# Mutating a nanobody against a nitrite reductase small subunit

The target was the small subunit of assimilatory nitrite reductase [NAD(P)H] from Planctomycetota.

Target sequence: MAEFENVGKVDDFDLNVGRAVPVDGRMVAVFRTDEGWYAIDDLCPHMGASLAEGHVEDATVTCPWHAWRFCIKDGTWEDNPRTKVDAFEVKVEGDDVWVREKTDPASE

Starting nanobody, numbered sequentially along the chain: QVQLVESGGGLVQAGGSLRLSCAASGFTTEESGMGWYRQAPGKQRELVAAIDSDGYSRYADFVEGRFTISRGNAKNTVYLQMNSLSVEDTAVYYCATVVLTEYGILRAYWGQGTQVTVSS

Backbone model:
């Protein structure tokens, strides 16, 4: 089971602006929104651009290099929904933000 | 299983050159982007250069024409040729790739990194 890692304070994250943070050797884009906190793999599959630097609207982040779009809640690639980037679990306790890989020993 | 191993780092004087290598194994990808990233002490990890399966490459603005990413032909290897190095290039350099896994998930994999130190 993956351990939660502290990735910062709530005030380190601006509303609807992604922030790339390291989690267990991976780079993760964390998004603070009015609906909640979400996190997906930071690497855009096309050319490795940072999704945290993308424009966020309607729970969708647009990759800054080639405008590929991903759902920030579950990583779904909007133009090919059978495919998604990895998503991470986010927990806020007090003013601390915690992130972990989803633990899934029985599924792949 | 996917593994990435960086090599070629070291100590070099300003103005010098290094060639980094990233050896990939453990997957049969039909399409893969590969890239180099770096992290200096106290800074966030940042993209340096990336290359797609068609050989198209992109570079961060700070590269300013000094680095070249390339893919080996008969090797599962990506290179970063770094010229005109300066102290600001001192960092741990990582390679990364995104691989389509089972169940339709594109997952990023990272190497453990290789240290580049540029002395003045």
């Amino acid at each position: 089971m993956a351990e939660f890692e502290n990735v910062g304070k709530v005030d380190d994250f601006d509303l609807n602006v992604g922030r790339a943070v390291p989690v267990d050797g991976r780079m993760v884009a964390v998004f603070r929104t009015d609906e909640g906190w979400y996190a997906i793999d930071d690497l855009c599959p096309h050319m490795g651009a940072s999704l945290a630097e993308g424009h966020v609207e309607d729970a969708t982040v647009t990759c800054p290099w080639h405008a590929w779009r991903f759902c920030i809640k579950d990583g779904t690639w909007e133009d090919n929904p059978r495919t998604k980037v990895d998503a991470f679990e986010v927990k806020v306790e007090g003013d601390d933000v915690w992130v972990r890989e989803k633990t899934d020993p029985a599924s792949e | 299983q996917v593994q990435l191993v960086e090599s070629g780092g070291g100590l070099v004087q300003a103005g010098g050159s290094l060639r980094l290598s990233c050896a990939a194994s453990g997957f049969t990808t039909e399409e893969s982007g590969m890239g180099w990233y770096r992290q200096a002490p106290g800074k966030q990890r940042e993209l340096v250069a990336a290359i797609d399966s068609d050989g198209y490459s992109r570079y961060a603005d700070f590269v300013e024409g000094r680095f070249t990413i390339s893919r080996g032909n008969a090797k599962n290897t990506v290179y970063l040729q770094m010229n005109s190095l300066s102290v600001e290039d001192t960092a741990v350099y990582y390679c990364a790739t995104v691989v389509l896994t089972e169940y339709g998930i594109l997952r990023a994999y990272w190497g453990q990194g290789t240290q580049v130190t540029v002395s003045s």

All structures and binding outcomes here were computed, not measured.

## Trial 1: Tyrosine in place of Ala50

Tyrosine in place of Ala50, in the binder's CDR2 loop, was predicted to boost binding. Alanine had only grazed the target's Met47, whereas tyrosine lay against both Met47 and Gly48. The ring probably filled space that a methyl group left open, and methionine makes a good partner for aromatic side chains. Although the binder's Arg107 lost its salt bridge to the target's Asp86, Tyr50 was carried forward.

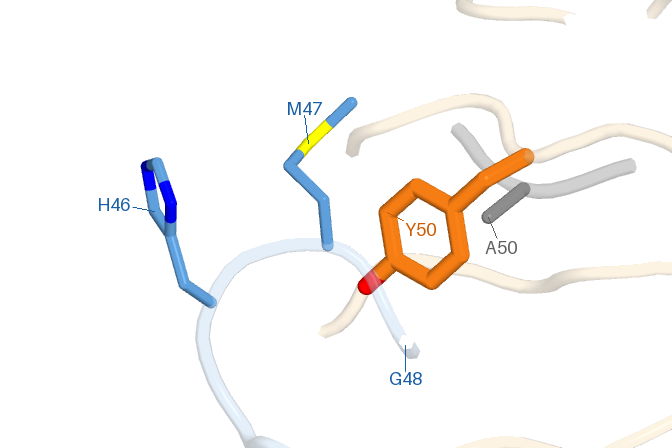
Tyrosine (new, orange) in place of Ala50 (old, gray), with the target's His46, Met47 and Gly48 in blue. In every panel, a dashed line is a polar contact in that particular model; the description keeps to bonds found in a majority of the models.

## Trial 2: Methionine in place of Arg58, asparagine in place of Ala108

Methionine in place of Arg58 in CDR2, together with asparagine in place of Ala108 in CDR3, was predicted to diminish binding sharply. Arg58 had rested on the target's Trp65, while Ala108 had touched the target's Leu43 and hydrogen-bonded through its backbone to Asp41. The variant could not be placed reliably on the target, so contacts could not show which mutation was responsible. Neither was kept.

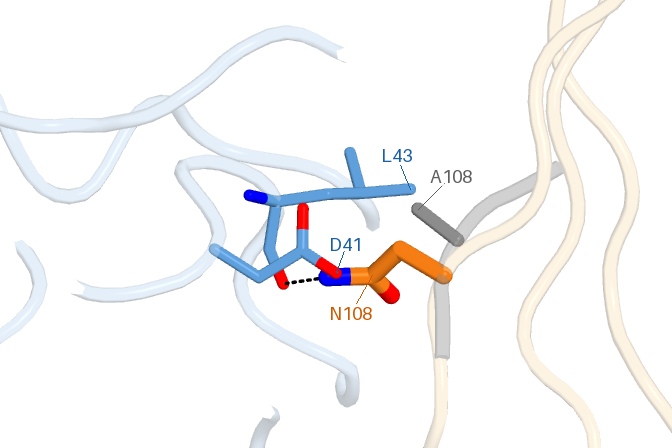
Asparagine in place of Ala108, beside the target's Asp41 and Leu43.

## Trial 3: Glutamine in place of Arg107

With glutamine in place of Arg107 in CDR3, predicted binding diminished greatly. Arginine had lain against the target's Arg26, so removing its positive charge might have seemed helpful, yet no dependable model of the complex emerged. The charge may have mattered because the target's acidic Asp86 was also nearby. Arginine stayed.

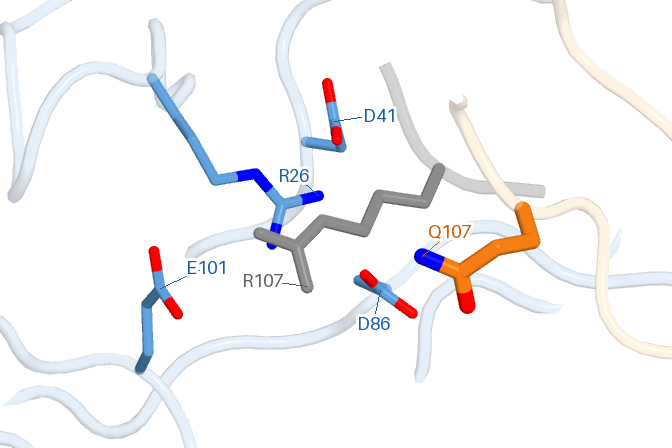
Glutamine in place of Arg107, among the target's Arg26, Asp41, Asp86 and Glu101.

## Trial 4: Tyrosine in place of Gly104, phenylalanine in place of Leu106

Two CDR3 mutations, tyrosine in place of Gly104 and phenylalanine in place of Leu106, were predicted to boost binding. Both positions kept their backbone hydrogen bonds to the backbone of the target's Lys84, and Tyr104 added contact with its Arg82. Leucine had touched the target's Pro45 and Thr83; phenylalanine also reached Trp77 and Val85, and paired its backbone with that of Asp86.

The larger ring seemed to fill this mostly nonpolar patch better, although the gain could not be assigned to either mutation alone. Both joined Tyr50 in the best design so far.

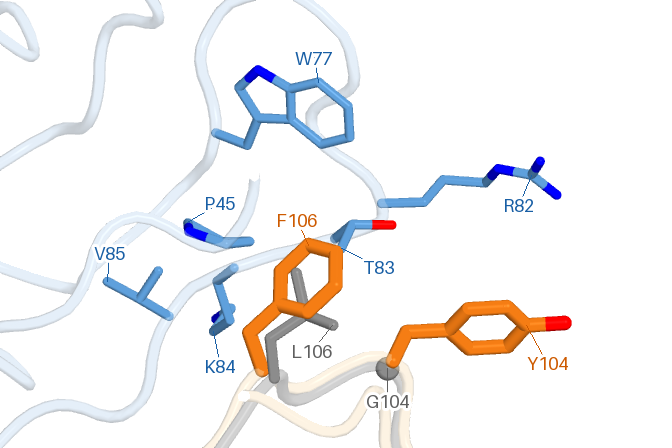
Phenylalanine in place of Leu106 and tyrosine in place of Gly104, with the target's Pro45, Trp77 and Arg82 through Val85.

## Trial 5: Aspartate in place of Phe106

Aspartate in place of Phe106 was predicted to diminish binding severely. Without the ring that had met the target's Pro45, Trp77, Thr83 and Val85, the binder found no convincing position. A short, charged side chain would probably cover little of that patch and be costly to remove from water. Phenylalanine was retained.

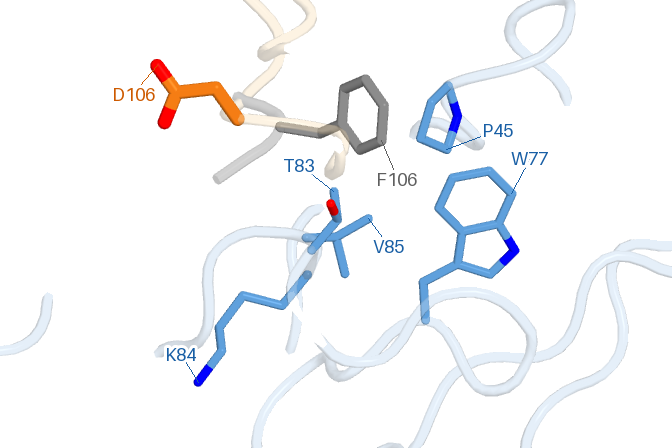
Aspartate in place of Phe106, laid onto the earlier design's pose near the target's Pro45, Trp77, Thr83 and Val85.

## Trial 6: Tyrosine in place of Ile105, asparagine in place of Phe106

Pairing tyrosine in place of Ile105 with asparagine in place of Phe106 greatly diminished predicted binding. Isoleucine had touched the target's Lys84 and Asp86, but tyrosine touched only Lys84. Asparagine still met Pro45 and hydrogen-bonded to the Lys84 backbone, while losing Trp77, Thr83, Val85 and the backbone bond to Asp86.

A new contact between the binder's Tyr56 and the target's Met47 apparently could not offset the thinner CDR3 packing. The pair was dropped.

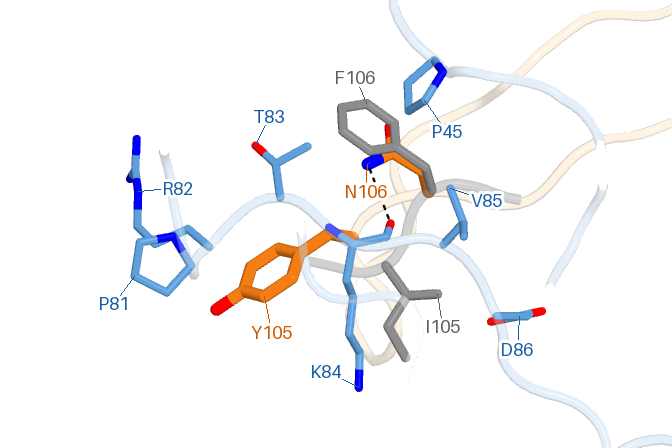
Asparagine in place of Phe106 and tyrosine in place of Ile105, with the target's Pro45 and Pro81 through Asp86.

## Trial 7: Alanine in place of Arg58

Alanine in place of Arg58 left predicted binding about the same. Like arginine, it touched the target's Trp65, which suggested that neither length nor positive charge was essential at this CDR2 position. With no gain, the best design so far kept Arg58.

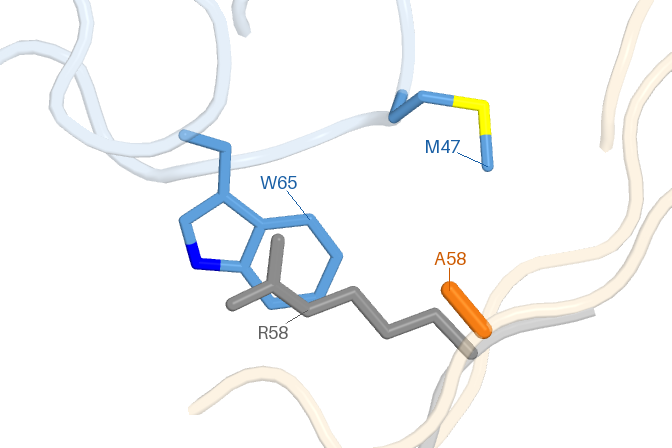
Alanine in place of Arg58, near the target's Met47 and Trp65.

## Trial 8: Lysine in place of Arg107

Lysine in place of Arg107 was predicted to boost binding. Arginine had leaned on the target's Arg26; lysine remained near that like charge but rested against Asp86 instead, though without a salt bridge. Given the glutamine result, a plausible reading was that positive charge helped here and lysine placed it better. The binder's Asp52 also gained contact with the target's Met47. Lys107 was carried forward with Tyr50, Tyr104 and Phe106.

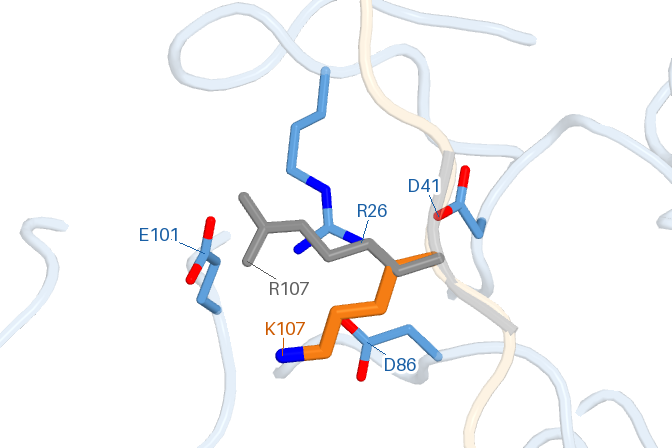
Lysine in place of Arg107, with the target's Arg26, Asp41, Asp86 and Glu101.

## Trial 9: Tryptophan in place of Val98, arginine in place of Tyr104

With tryptophan in place of Val98 and arginine in place of Tyr104, both in CDR3, predicted binding was essentially unchanged. Valine had touched the target's Leu43 and Pro45; tryptophan gave up Leu43 but added a hydrogen bond to the Pro45 backbone. Arg104 preserved the backbone bond to the target's Lys84, lay along Arg82 and Thr83, and hydrogen-bonded to the latter.

Elsewhere, the backbone of the binder's Ala108 gained a bond to the target's Arg26, while framework residues Tyr37 and Trp110 lost contact with Leu43. New polar contacts and lost nonpolar ones may have cancelled out. Neither mutation was adopted.

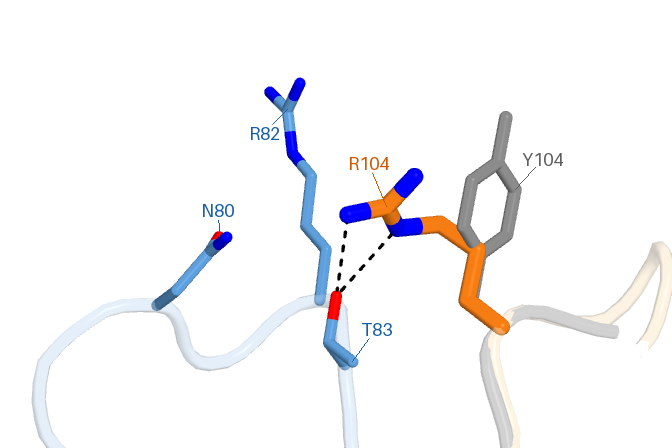
Arginine in place of Tyr104, beside the target's Asn80, Arg82 and Thr83.

## Trial 10: Aspartate in place of Tyr103, glutamate in place of Ala108

Aspartate in place of Tyr103 and glutamate in place of Ala108, both in CDR3, were predicted to diminish binding steeply. Tyrosine had lain against the target's Asp104 and Ala106, whereas aspartate made no lasting contact. Glu108 kept alanine's contacts, reached the target's Arg26 and Met27, and hydrogen-bonded to the Met27 backbone, but it also brought negative charge close to Asp41. The binder's Lys107 slipped off the target's Asp86.

Lost packing and charge repulsion could each have contributed, and both mutations were discarded.

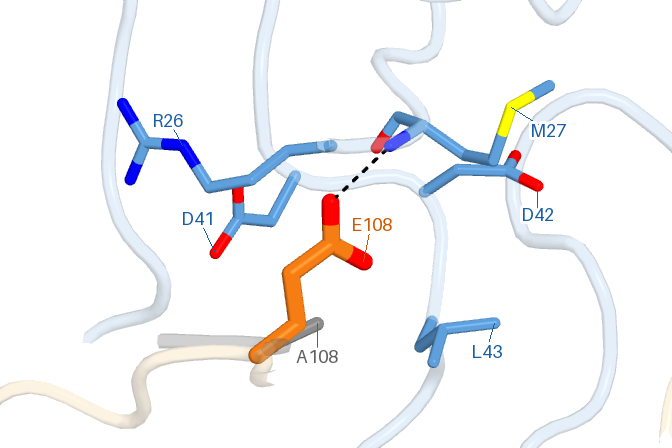
Glutamate in place of Ala108, among the target's Arg26, Met27, Asp41 and Leu43.

## Trial 11: Glutamine in place of Val98, methionine in place of Ala108

Combining glutamine in place of Val98 with methionine in place of Ala108 sharply diminished predicted binding. Both original side chains had touched the target's Leu43, and valine had also met Pro45. The new complex was too uncertain to interpret. Added polarity at 98 or crowding at 108 might have been responsible, and neither mutation went forward.

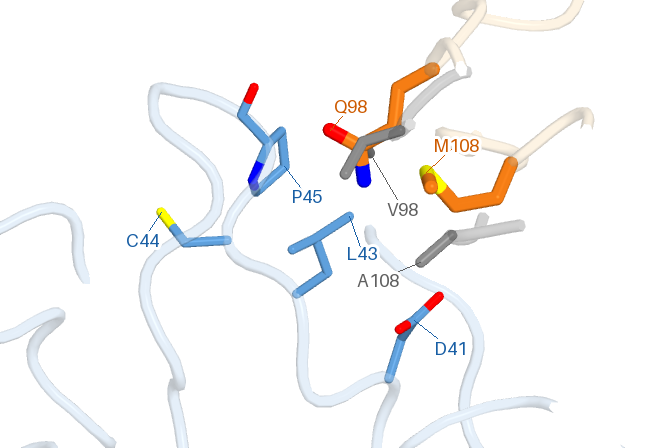
Glutamine in place of Val98 and methionine in place of Ala108, with the target's Asp41, Leu43, Cys44 and Pro45.

## Trial 12: Phenylalanine in place of Tyr104, glycine in place of Lys107

Phenylalanine in place of Tyr104, alongside glycine in place of Lys107, was predicted to diminish binding greatly. Tyr104 had held the target's Lys84 through its backbone, and Lys107 had rested on Asp86; the variant gave no trustworthy arrangement. Glycine seemed the likelier cause, since it removed a charged side chain and could loosen the loop, but it was not tested alone. Both were set aside.

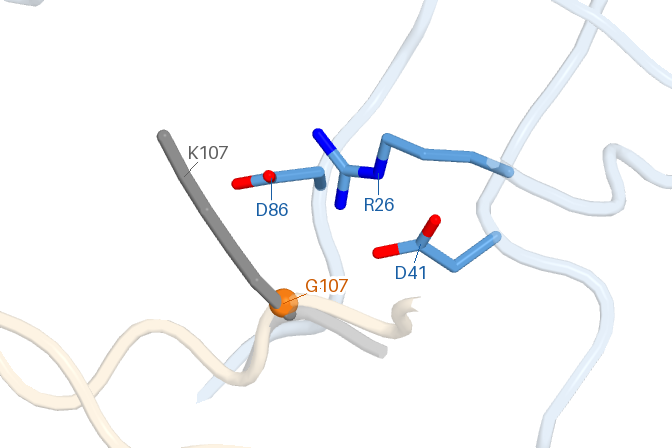
Glycine in place of Lys107, near the target's Arg26, Asp41 and Asp86.

## Trial 13: Aspartate in place of Ala108

On its own, aspartate in place of Ala108 severely diminished predicted binding. Alanine had fitted against the target's Leu43 with its backbone bonded to Asp41. The variant could not be positioned with confidence, but aspartate would presumably have put extra bulk and negative charge beside a nonpolar residue and another acid. Alanine remained.

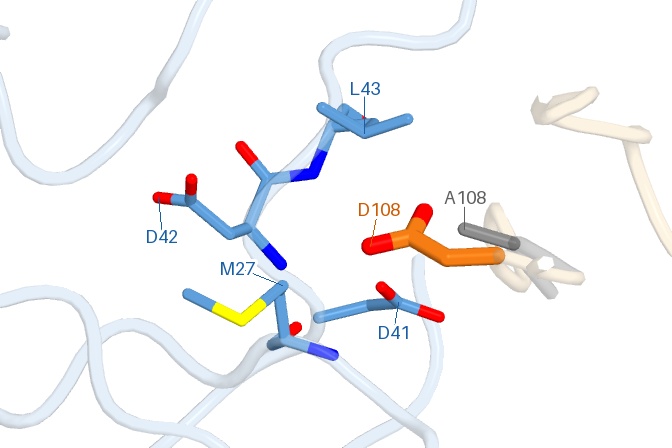
Aspartate in place of Ala108, laid onto the earlier design's pose beside the target's Met27, Asp41, Asp42 and Leu43.

## Trial 14: Tryptophan in place of Tyr50, lysine in place of Ile105

Tryptophan in place of Tyr50 and lysine in place of Ile105 were predicted to diminish binding. Tryptophan retained the target's Met47 and Gly48 and added Leu43. Lysine retained Lys84 and Asp86, and formed salt bridges with the target's Asp86 and Asp104. The binder's Tyr37 also gained a hydrogen bond to the backbone of the target's Ser50, and the binder's Arg58 touched and hydrogen-bonded to the target's His66.

These richer contacts did not explain the decline. The pair was not kept.

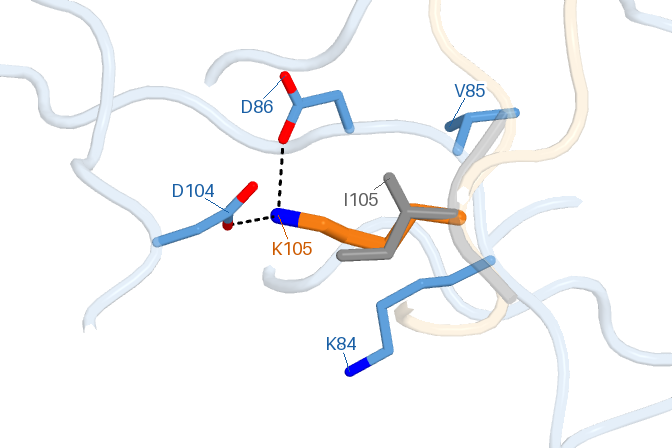
Lysine in place of Ile105, with the target's Lys84, Val85, Asp86 and Asp104.

## Trial 15: Arginine in place of Lys107, methionine in place of Ala108

With arginine in place of Lys107 and methionine in place of Ala108, predicted binding diminished steeply. The previous residues had engaged the target's Asp86, Asp41 and Leu43, but the variant had no reliable placement. Earlier designs had accommodated Arg107, so suspicion fell mainly on methionine's bulk, though this trial did not isolate it. Neither was retained.

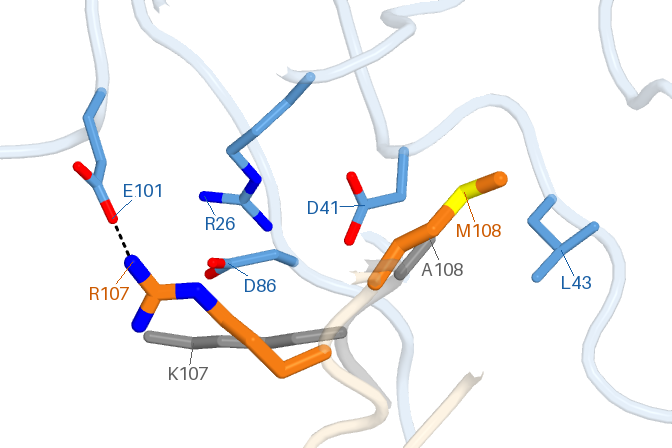
Arginine in place of Lys107 and methionine in place of Ala108, near the target's Arg26, Asp41, Leu43 and Asp86.

## Trial 16: Glutamate in place of Val98

Glutamate in place of Val98 was predicted to diminish binding. It touched the target's Leu43 and Pro45 as valine had, but a charged group probably suited these nonpolar neighbors less well. The binder's Phe106 also lost the target's Trp77, although the Ala108 backbone gained a bond to the target's Arg26. Valine stayed.

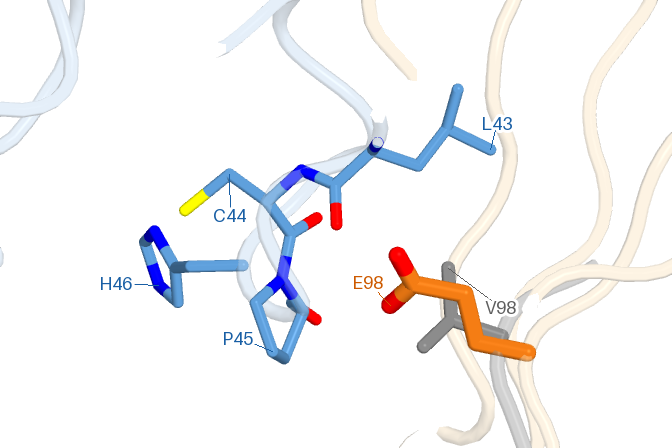
Glutamate in place of Val98, beside the target's Leu43, Cys44, Pro45 and His46.

## Trial 17: Alanine in place of Tyr50

Putting alanine in place of Tyr50 diminished predicted binding. Alanine still touched the target's Met47 but no longer reached Gly48. This mirrored the first trial and suggested that the ring remained useful after CDR3 had changed. Tyr50 was kept.

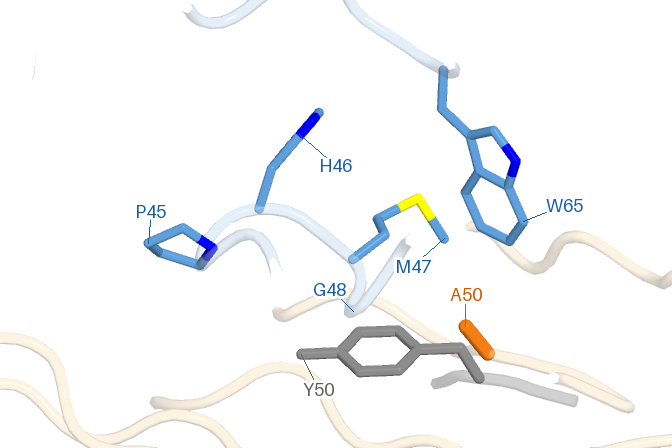
Alanine in place of Tyr50, with the target's Pro45 through Gly48 and Trp65.

## Trial 18: Arginine in place of Ile105, leucine in place of Phe106

Arginine in place of Ile105, together with leucine in place of Phe106, was predicted to diminish binding sharply. Arginine traded isoleucine's close fit against the target's Lys84 and Asp86 for a salt bridge with Asp86. Leucine kept Pro45, Thr83, Val85 and the backbone bond to Lys84, but lost Trp77 and the backbone bond to Asp86. The binder's Lys107 also came into contact with the target's Arg26.

The salt bridge apparently could not make up for a less well-seated loop, and both mutations were dropped.

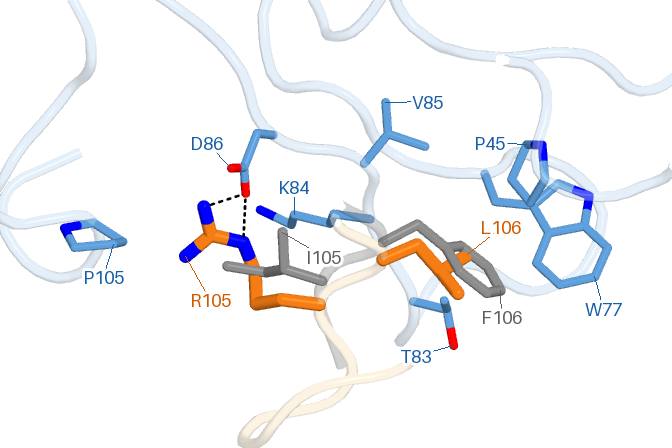
Leucine in place of Phe106 and arginine in place of Ile105, with the target's Pro45, Trp77 and Thr83 through Asp86.

## Trial 19: Tryptophan in place of Ile105

Tryptophan in place of Ile105 greatly diminished predicted binding. It preserved contact with the target's Lys84 but not Asp86. Its binder neighbors lost Asp86 too: Phe106 gave up its backbone bond, and Lys107 no longer rested there. The bulky ring may have pried this stretch of CDR3 away, and isoleucine was retained.

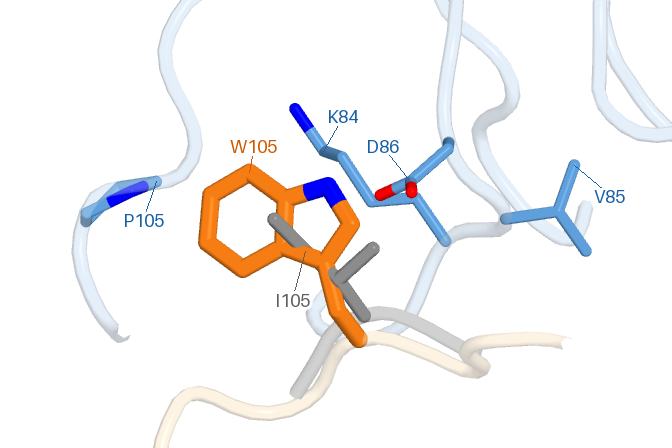
Tryptophan in place of Ile105, near the target's Lys84, Val85, Asp86 and Pro105.

## The best design overall

The highest-ranked variant was that of trial 8, carrying Tyr50, Tyr104, Phe106 and Lys107. Together these mutations were predicted to boost binding greatly over the start, and the interface was modelled with confidence.

Final sequence: QVQLVESGGGLVQAGGSLRLSCAASGFTTEESGMGWYRQAPGKQRELVAYIDSDGYSRYADFVEGRFTISRGNAKNTVYLQMNSLSVEDTAVYYCATVVLTEYYIFKAYWGQGTQVTVSS

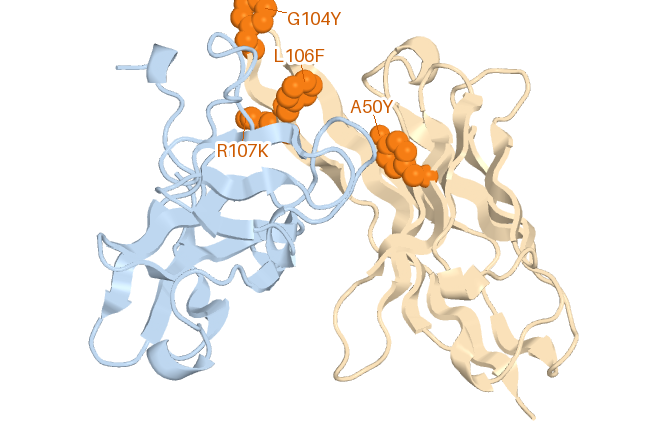
The whole final complex, with the target pale blue, the binder pale orange and the side chains that differ from the start as orange spheres.

## What this target wants from a binder

The predictions favored a CDR3 lying closely along the target's Lys84 to Asp86, held by backbone hydrogen bonds from binder positions 104 and 106. Phenylalanine suited 106, where it reached the target's Pro45, Trp77, Thr83 and Val85. It was best flanked by isoleucine at 105 and a positive residue at 107, with lysine ahead of arginine. The side chain needed at 104 was less clear, since only its backbone bond persisted in the final model. The binder's Tyr103 added contact with the target's Asp104 and Ala106.

Around the target's Leu43, the predictions favored small, nonpolar Val98 and Ala108, supported by framework residues Tyr37 and Trp110. The framework's Arg45 and Leu47 met the target's Met27 and Trp65, respectively, though no framework position was varied. In CDR2, tyrosine at 50 was preferred to alanine for covering the target's Met47 and Gly48, while 58 tolerated alanine.

The predictions argued against acidic residues at 98, 106 and 108, tryptophan at 105 and glutamine at 107. Every variant that enlarged Ala108 ranked far lower, although only aspartate was tested alone. Extra salt bridges or hydrogen bonds did not by themselves mean stronger predicted binding, especially when existing packing was lost.